# A nanobody against LAMTOR4, substitution by substitution

The target was the Ragulator complex protein LAMTOR4: MTAAALTAGLERIPDQLGYLVISEDGVLASAGELENDEHTAGVIMQMVRTACRFRLSGSSDAPFKRMSVILEDFVYAVTVSGHKVFVVKRHNNQHDPISV

The starting binder was this nanobody: EVQLVESGGGLVQPGGSLRLSCAASGRTFSINWMAWYRQAPGKGRELVAGILTSGVKIYADSVKGRFTISRDNAKNTLYLQMNSLRPEDTAVYYCAAAQLNPGGPLSSRSIPDFYWGQGTLVTVSS

This is the structural model for those sequences.
Amino acid sequence: MTAAALTAGLERIPDQLGYLVISEDGVLASAGELENDEHTAGVIMQMVRTACRFRLSGSSDAPFKRMSVILEDFVYAVTVSGHKVFVVKRHNNQHDPISV
Amino acid sequence: EVQLVESGGGLVQPGGSLRLSCAASGRTFSINWMAWYRQAPGKGRELVAGILTSGVKIYADSVKGRFTISRDNAKNTLYLQMNSLRPEDTAVYYCAAAQLNPGGPLSSRSIPDFYWGQGTLVTVSS
Repeated sequence: MTAAALTAGLERIPDQLGYLVISEDGVLASAGELENDEHTAGVIMQMVRTACRFRLSGSSDAPFKRMSVILEDFVYAVTVSGHKVFVVKRHNNQHDPISV
Repeated sequence: EVQLVESGGGLVQPGGSLRLSCAASGRTFSINWMAWYRQAPGKGRELVAGILTSGVKIYADSVKGRFTISRDNAKNTLYLQMNSLRPEDTAVYYCAAAQLNPGGPLSSRSIPDFYWGQGTLVTVSS
């Protein structure tokens, strides 16, 4: 799958405020409120590396891992696929004292 | 040097609830990340939920909507409210703490050393 195909899918997500595509080498693509936001990319990547640290059980064929990073005003929906991390920023629908 | 002590594990029926606690003590002033990880028999340790001192929370998709992480920063105590428990939630739950440093180039950032508790067993079984 090409990078253009991946970003087209991200851009079709309704009500998204921006996105990041991150690799170990840096930010591959960004848009919207996350355009060129290296700080947010760094924080998310560190959290992802922490979350994925224990993949030593050996399933390189494991499907996507999905997680949500929740802030008071918005949410990052994070998908880890192979060598890339996909981040979509969305509104946190005004009721996040109990996020799930 | 940070010490983490978990409590609240136990045996619970499917659909039940448990509340885990993790008290942090020692040199906690630099700790900005606390999290729950779990390890089921025969599987690797995985993130369940994490929280920064700023209030930013992260959840694995498998627990989102059922588990709620929270932190009392004044007491350096981490909580995990686990609702609608399922047999697949059976695991040893570990509290973890670290100082994350997200600044700087992505390629130069390593995973920080974690402090770990000894774990608390949660068994979900009818």

The site had a helical face, running from target His39 to Arg53 and followed by Phe54, and a strand spanning Lys65 to Ile70. The binder's CDR2 region paired with that strand backbone to backbone, while CDR3, Trp33 of CDR1 and several framework residues covered the helical face.

Residues are numbered sequentially along each chain, not by an antibody scheme. Every structure and every effect on binding described here was computed, and none was measured.

## The target strand and the CDR3 loop

Step 1 introduced K57Y and I58D, and predicted binding became far looser. In the template, the best design so far, binder Lys57 had made a backbone hydrogen bond with target Ile70, and Ile58 had rested against target Met47, Met67 and Val69. The variant could not be placed reliably. A charge facing that greasy patch was a plausible cause, though the two substitutions were not separated.

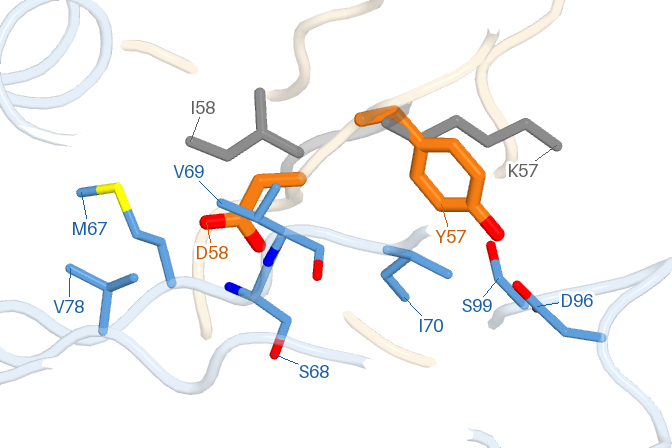
K57Y and I58D laid onto the template's pose near target Met67, Val69 and Ile70, with old side chains gray, new ones orange and target residues blue. Only one of the repeated predictions is pictured each time, with dashes for its possible hydrogen bonds; the text goes by what most predictions agree on, which may be fewer bonds.

In step 2, the binder bearing G104A was predicted to perform like the template. Binder Gly104 had no steady partner, and alanine only grazed target Gly42. Binder Arg109 picked up a contact with target Glu24, but the substitution was not kept.

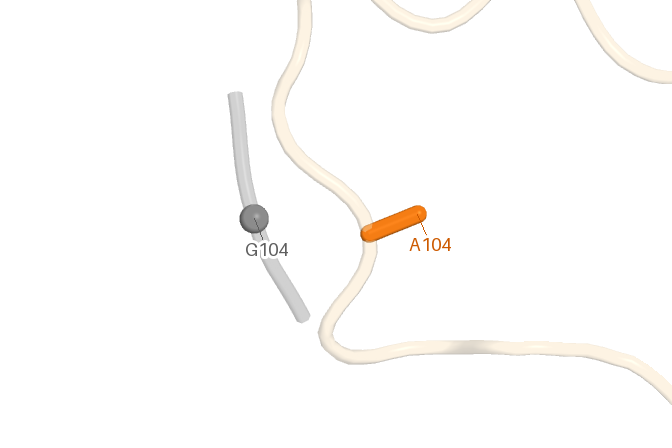
G104A, with no target residue close enough to be drawn.

For the P112I and F114S variant of step 3, computed affinity declined. Binder Pro112 had brushed target Gln46 and Arg53, and Phe114 had leaned on target Thr50. No dependable pose emerged. Serine may have offered too little nonpolar surface, or the loop may have missed proline's stiffness.

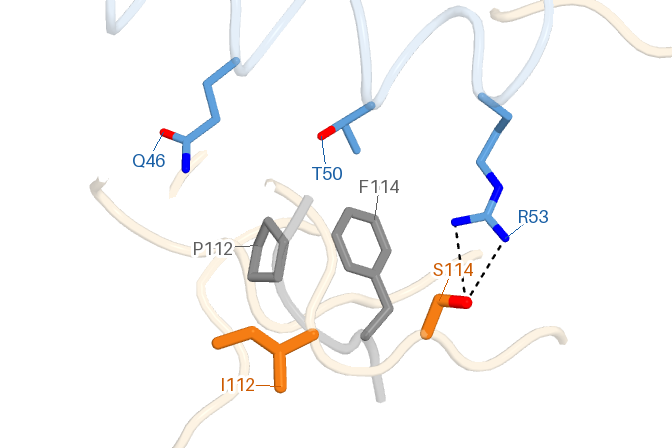
P112I and F114S beside target Gln46, Thr50 and Arg53.

In step 4, F114L raised predicted binding sharply, and the variant became the template. Leucine lay against target Arg53, whereas phenylalanine had met Thr50. Binder Trp33 and Tyr37 gained packing with target Ala51, and Tyr37 also hydrogen-bonded to its backbone. Meanwhile, binder Arg45 and Trp116 left target Phe54, and binder Leu106 left target Ala41. A smaller but still hydrophobic side chain may have let the binder settle better on the helix.

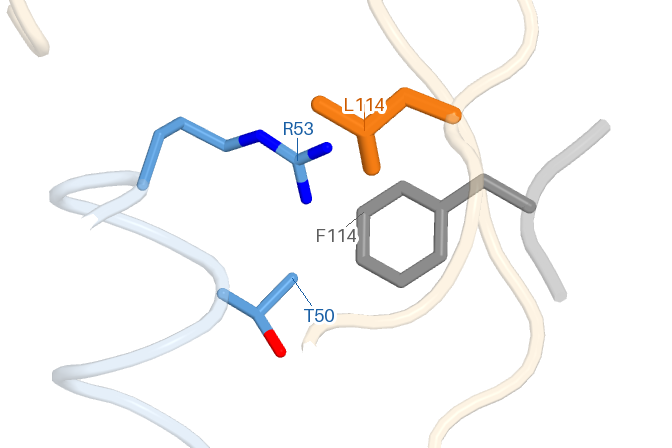
F114L beside target Thr50 and Arg53.

## Around target Gln46 and Met47

Step 5 introduced N101Y, and modelled binding stayed steady. Asparagine and tyrosine alike only skimmed target Gln46, so the ring apparently found nothing useful to cover. The template kept Asn101.

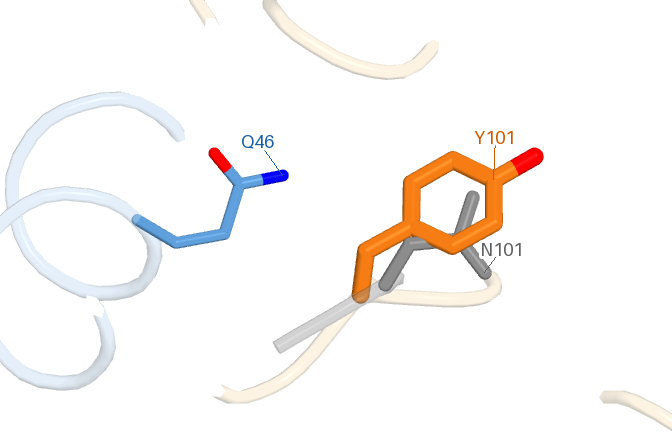
N101Y beside target Gln46.

The binder bearing K57F and I58Y, in step 6, fell far below the template in predicted binding. Its pose was too uncertain to show what became of the backbone bond to target Ile70 or the packing around binder position 58. Tyrosine is uncharged, but its bulk and hydroxyl may have fitted poorly among target Met47, Met67 and Val69. K57F could also have contributed.

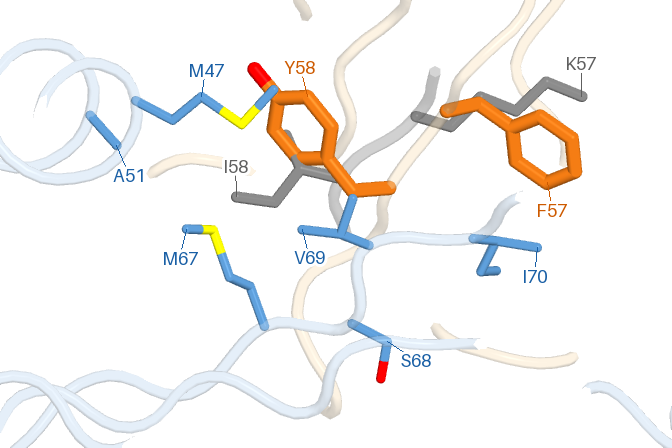
K57F and I58Y near target Met47, Met67, Val69 and Ile70.

For step 7's variant, W33V with N101Y, expected affinity dropped steeply. Binder Trp33 had covered target Thr50 and Ala51, while Asn101 had hardly reached target Gln46, and the variant had no clear placement. Since N101Y alone had made little difference, W33V was the likely cause. Valine probably could not span the stretch of helix that the broad indole ring had covered.

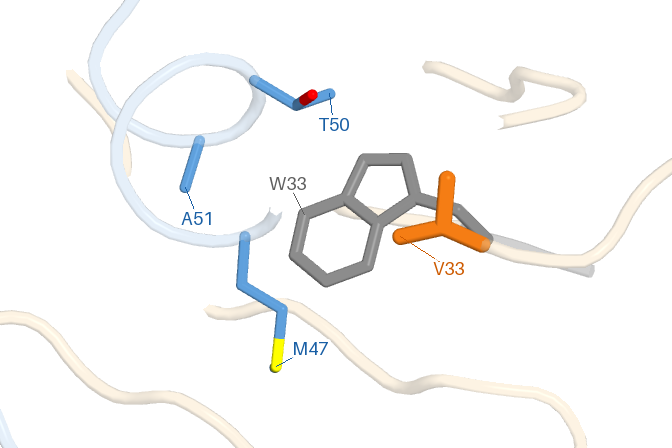
W33V laid onto the template's pose near target Met47, Thr50 and Ala51.

## The ends of the helix and the patch beside it

In step 8, K57F and I111K lowered computed binding greatly. Binder Lys57 had paired with the target strand, and Ile111 had nestled among target Arg49, Arg53, Phe54 and Arg55. A lysine there might have been repelled by the arginines. With no trustworthy pose and no test of K57F alone, that remained an inference.

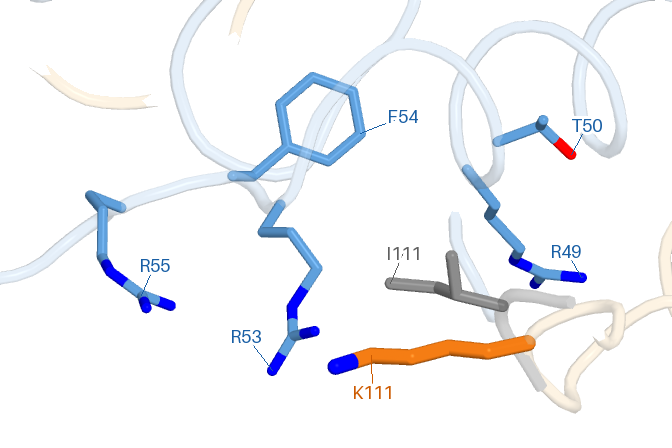
I111K among target Arg49, Arg53, Phe54 and Arg55.

Step 9 brought in P102L and L106V, and predicted binding tightened. Binder Pro102 had only brushed target His39 and Val43, whereas leucine packed against Val43. Binder Val106 retained leucine's contacts with target Ile22 and Gly26, traded Met45 for Ala41, and made a backbone hydrogen bond to Arg49. Either change could have improved the hydrophobic fit, and both entered the template.

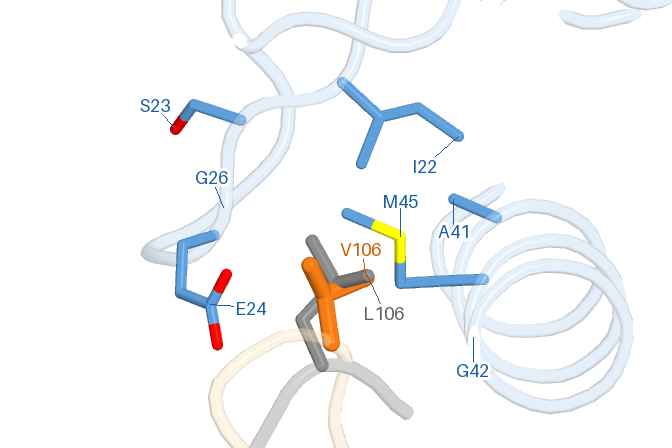
L106V near target Ile22, Gly26, Ala41 and Met45.

In step 10, the binder bearing I58K and N101I was computed to underperform the template by a wide margin. No convincing pose was found. Binder Asn101 had been marginal at target Gln46, so suspicion fell mainly on Lys58, which would have brought a charge to target Met47, Met67 and Val69 in place of isoleucine's hydrocarbon.

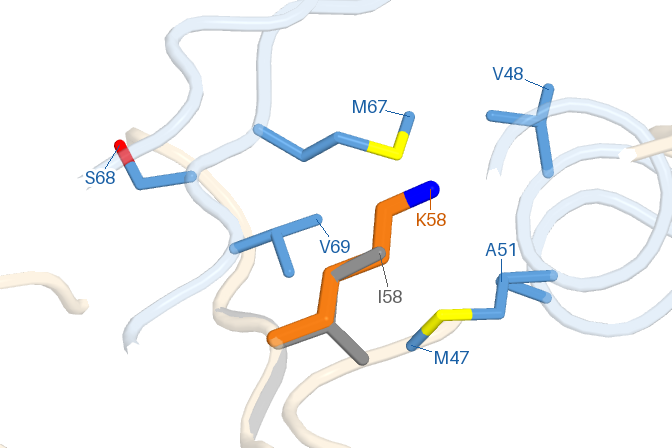
I58K laid onto the template's pose near target Met47, Met67 and Val69.

For the S108D and I111Q variant in step 11, predicted affinity held steady. Binder Asp108 kept serine's backbone hydrogen bond to target Arg49 and added one to Gln46. Binder Gln111 gave up isoleucine's packing with target Arg53, Phe54 and Arg55, only grazing Arg49 and Arg53, and binder Pro112 came away from target Thr50. Gains and losses may have cancelled, and neither substitution was kept.

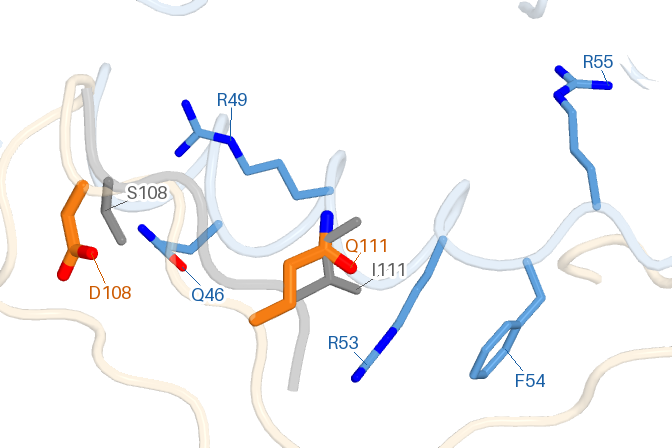
S108D and I111Q near target Gln46, Arg49, Arg53 and Phe54.

In step 12, I58M and G104A raised modelled binding, and both joined the template. Methionine met the same target residues as isoleucine, Met47, Met67 and Val69, while binder Ala104 lightly touched target Gln46 as well as Gly42. G104A had been neutral in the starting design, which suggested that flexible methionine supplied the gain by fitting the patch more closely.

Other contacts shifted too. Binder Trp33 reached target Met47, Glu46 formed a salt bridge with target Lys65, and Ser110 made a backbone hydrogen bond to target Gln46. The hydrogen bonds from binder Tyr37 to target Ala51 and from binder Ser108 to target Arg49 disappeared, as did binder Leu100's contact with target Thr50.

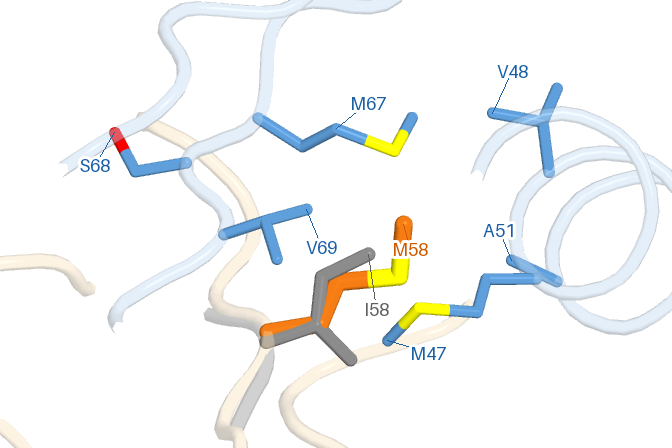
I58M against target Met47, Met67 and Val69.

## The acidic loop and the CDR2 contact surface

With S107T introduced in step 13, predicted binding stayed level. Serine had skimmed target Glu24 and Asp25, and threonine sat more firmly against Asp25. Binder Leu100 regained target Thr50, but binder Ser110 lost its backbone bond to target Gln46, and binder Leu114 slipped off target Phe54. The template kept Ser107.

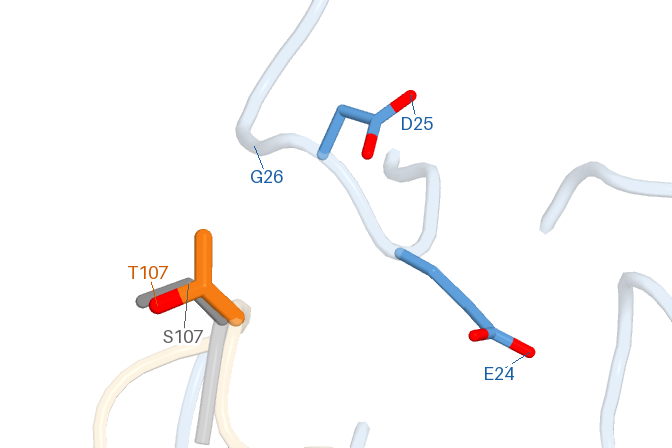
S107T beside target Glu24, Asp25 and Gly26.

The binder bearing M58K and S110A, in step 14, was predicted to bind far more weakly than the template. It could not be positioned with confidence. Alanine lacked the hydroxyl that binder Ser110 had offered target Gln46, and lysine again placed a charge where a nonpolar side chain had met target Met47, Met67 and Val69. Both could have mattered.

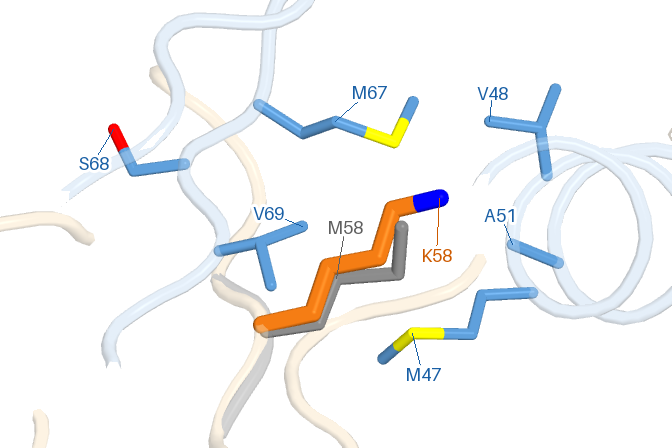
M58K laid onto the template's pose near target Met47, Met67 and Val69.

For step 15's F29S and R109K variant, computed affinity was about unchanged. Binder position 29 had no lasting target contact with either residue. Binder Lys109 preserved arginine's salt bridge with target Asp25 and packed against Glu24 and Asp25, consistent with either positive side chain suiting this acidic loop. Binder Glu46 lost its bridge to target Lys65, and binder Leu114 and Trp116 left target Phe54. Neither substitution was carried forward.

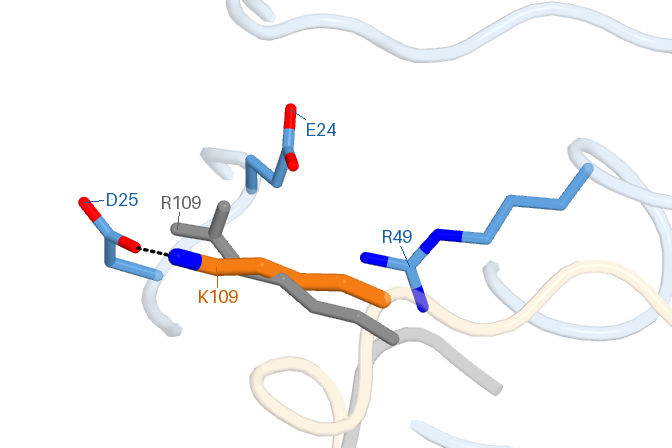
R109K near target Glu24, Asp25 and Arg49.

In step 16, V56W and M58H lowered predicted binding severely. Binder Val56 had touched target Leu71, and tryptophan extended that to Val43, Val69 and Tyr76. Histidine kept methionine's partners. Binder Tyr37, Leu100 and Ser108 recovered the contacts lost in step 12, but Trp33 left target Met47, Glu46 lost its salt bridge, and Asp61 lost its backbone bond with target Arg66. The contacts alone did not explain so large a drop. Polar histidine may have suited the patch poorly, or bulky tryptophan may have disturbed the strand pairing.

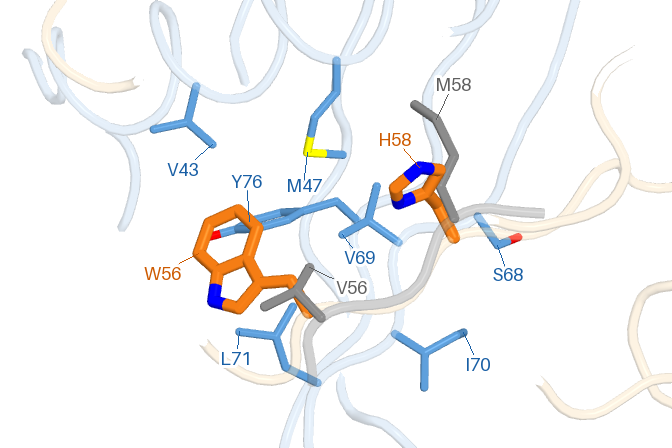
V56W and M58H near target Val43, Met47, Val69, Leu71 and Tyr76.

## What LAMTOR4 asked of a binder

The best design came from step 12 and carried I58M, P102L, G104A, L106V and F114L. Its pose was confident, and its predicted binding was far better than that of the start.

Its sequence was: EVQLVESGGGLVQPGGSLRLSCAASGRTFSINWMAWYRQAPGKGRELVAGILTSGVKMYADSVKGRFTISRDNAKNTLYLQMNSLRPEDTAVYYCAAAQLNLGAPVSSRSIPDLYWGQGTLVTVSS

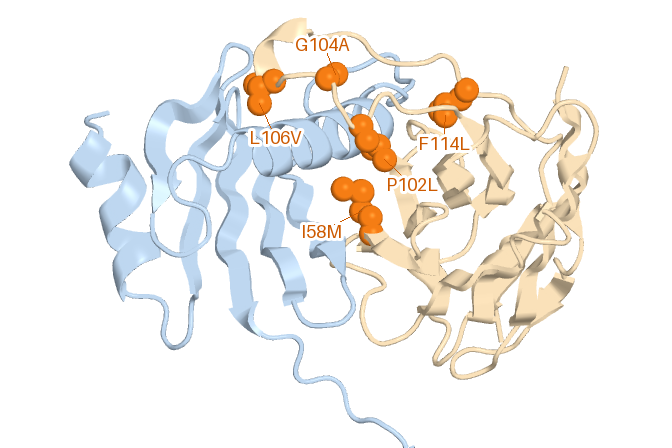
The final complex, with the target pale blue, the binder pale orange and the side chains that differ from the start as orange spheres.

Along the target strand, the predictions favored backbone pairing through binder residues 57, 59 and 61, with a nonpolar, nonaromatic side chain at 58 against target Met47, Met67 and Val69. Methionine appeared to serve best, followed by isoleucine.

On the helical face, they favored a broad tryptophan at binder position 33, leucine over phenylalanine at 114, and the hydrophobic pair Leu102 and Val106. Arginine or lysine at 109 suited target Asp25, while binder positions 29, 101, 104 and 107 each tolerated a change.

The predictions argued against charged or polar aromatic residues at binder position 58, and against shrinking Trp33. Aromatics at 56 or 57, lysine at 111 beside the target's arginines, and serine at 114 also appeared only in poorer variants, though always with a second substitution that could have shared the blame.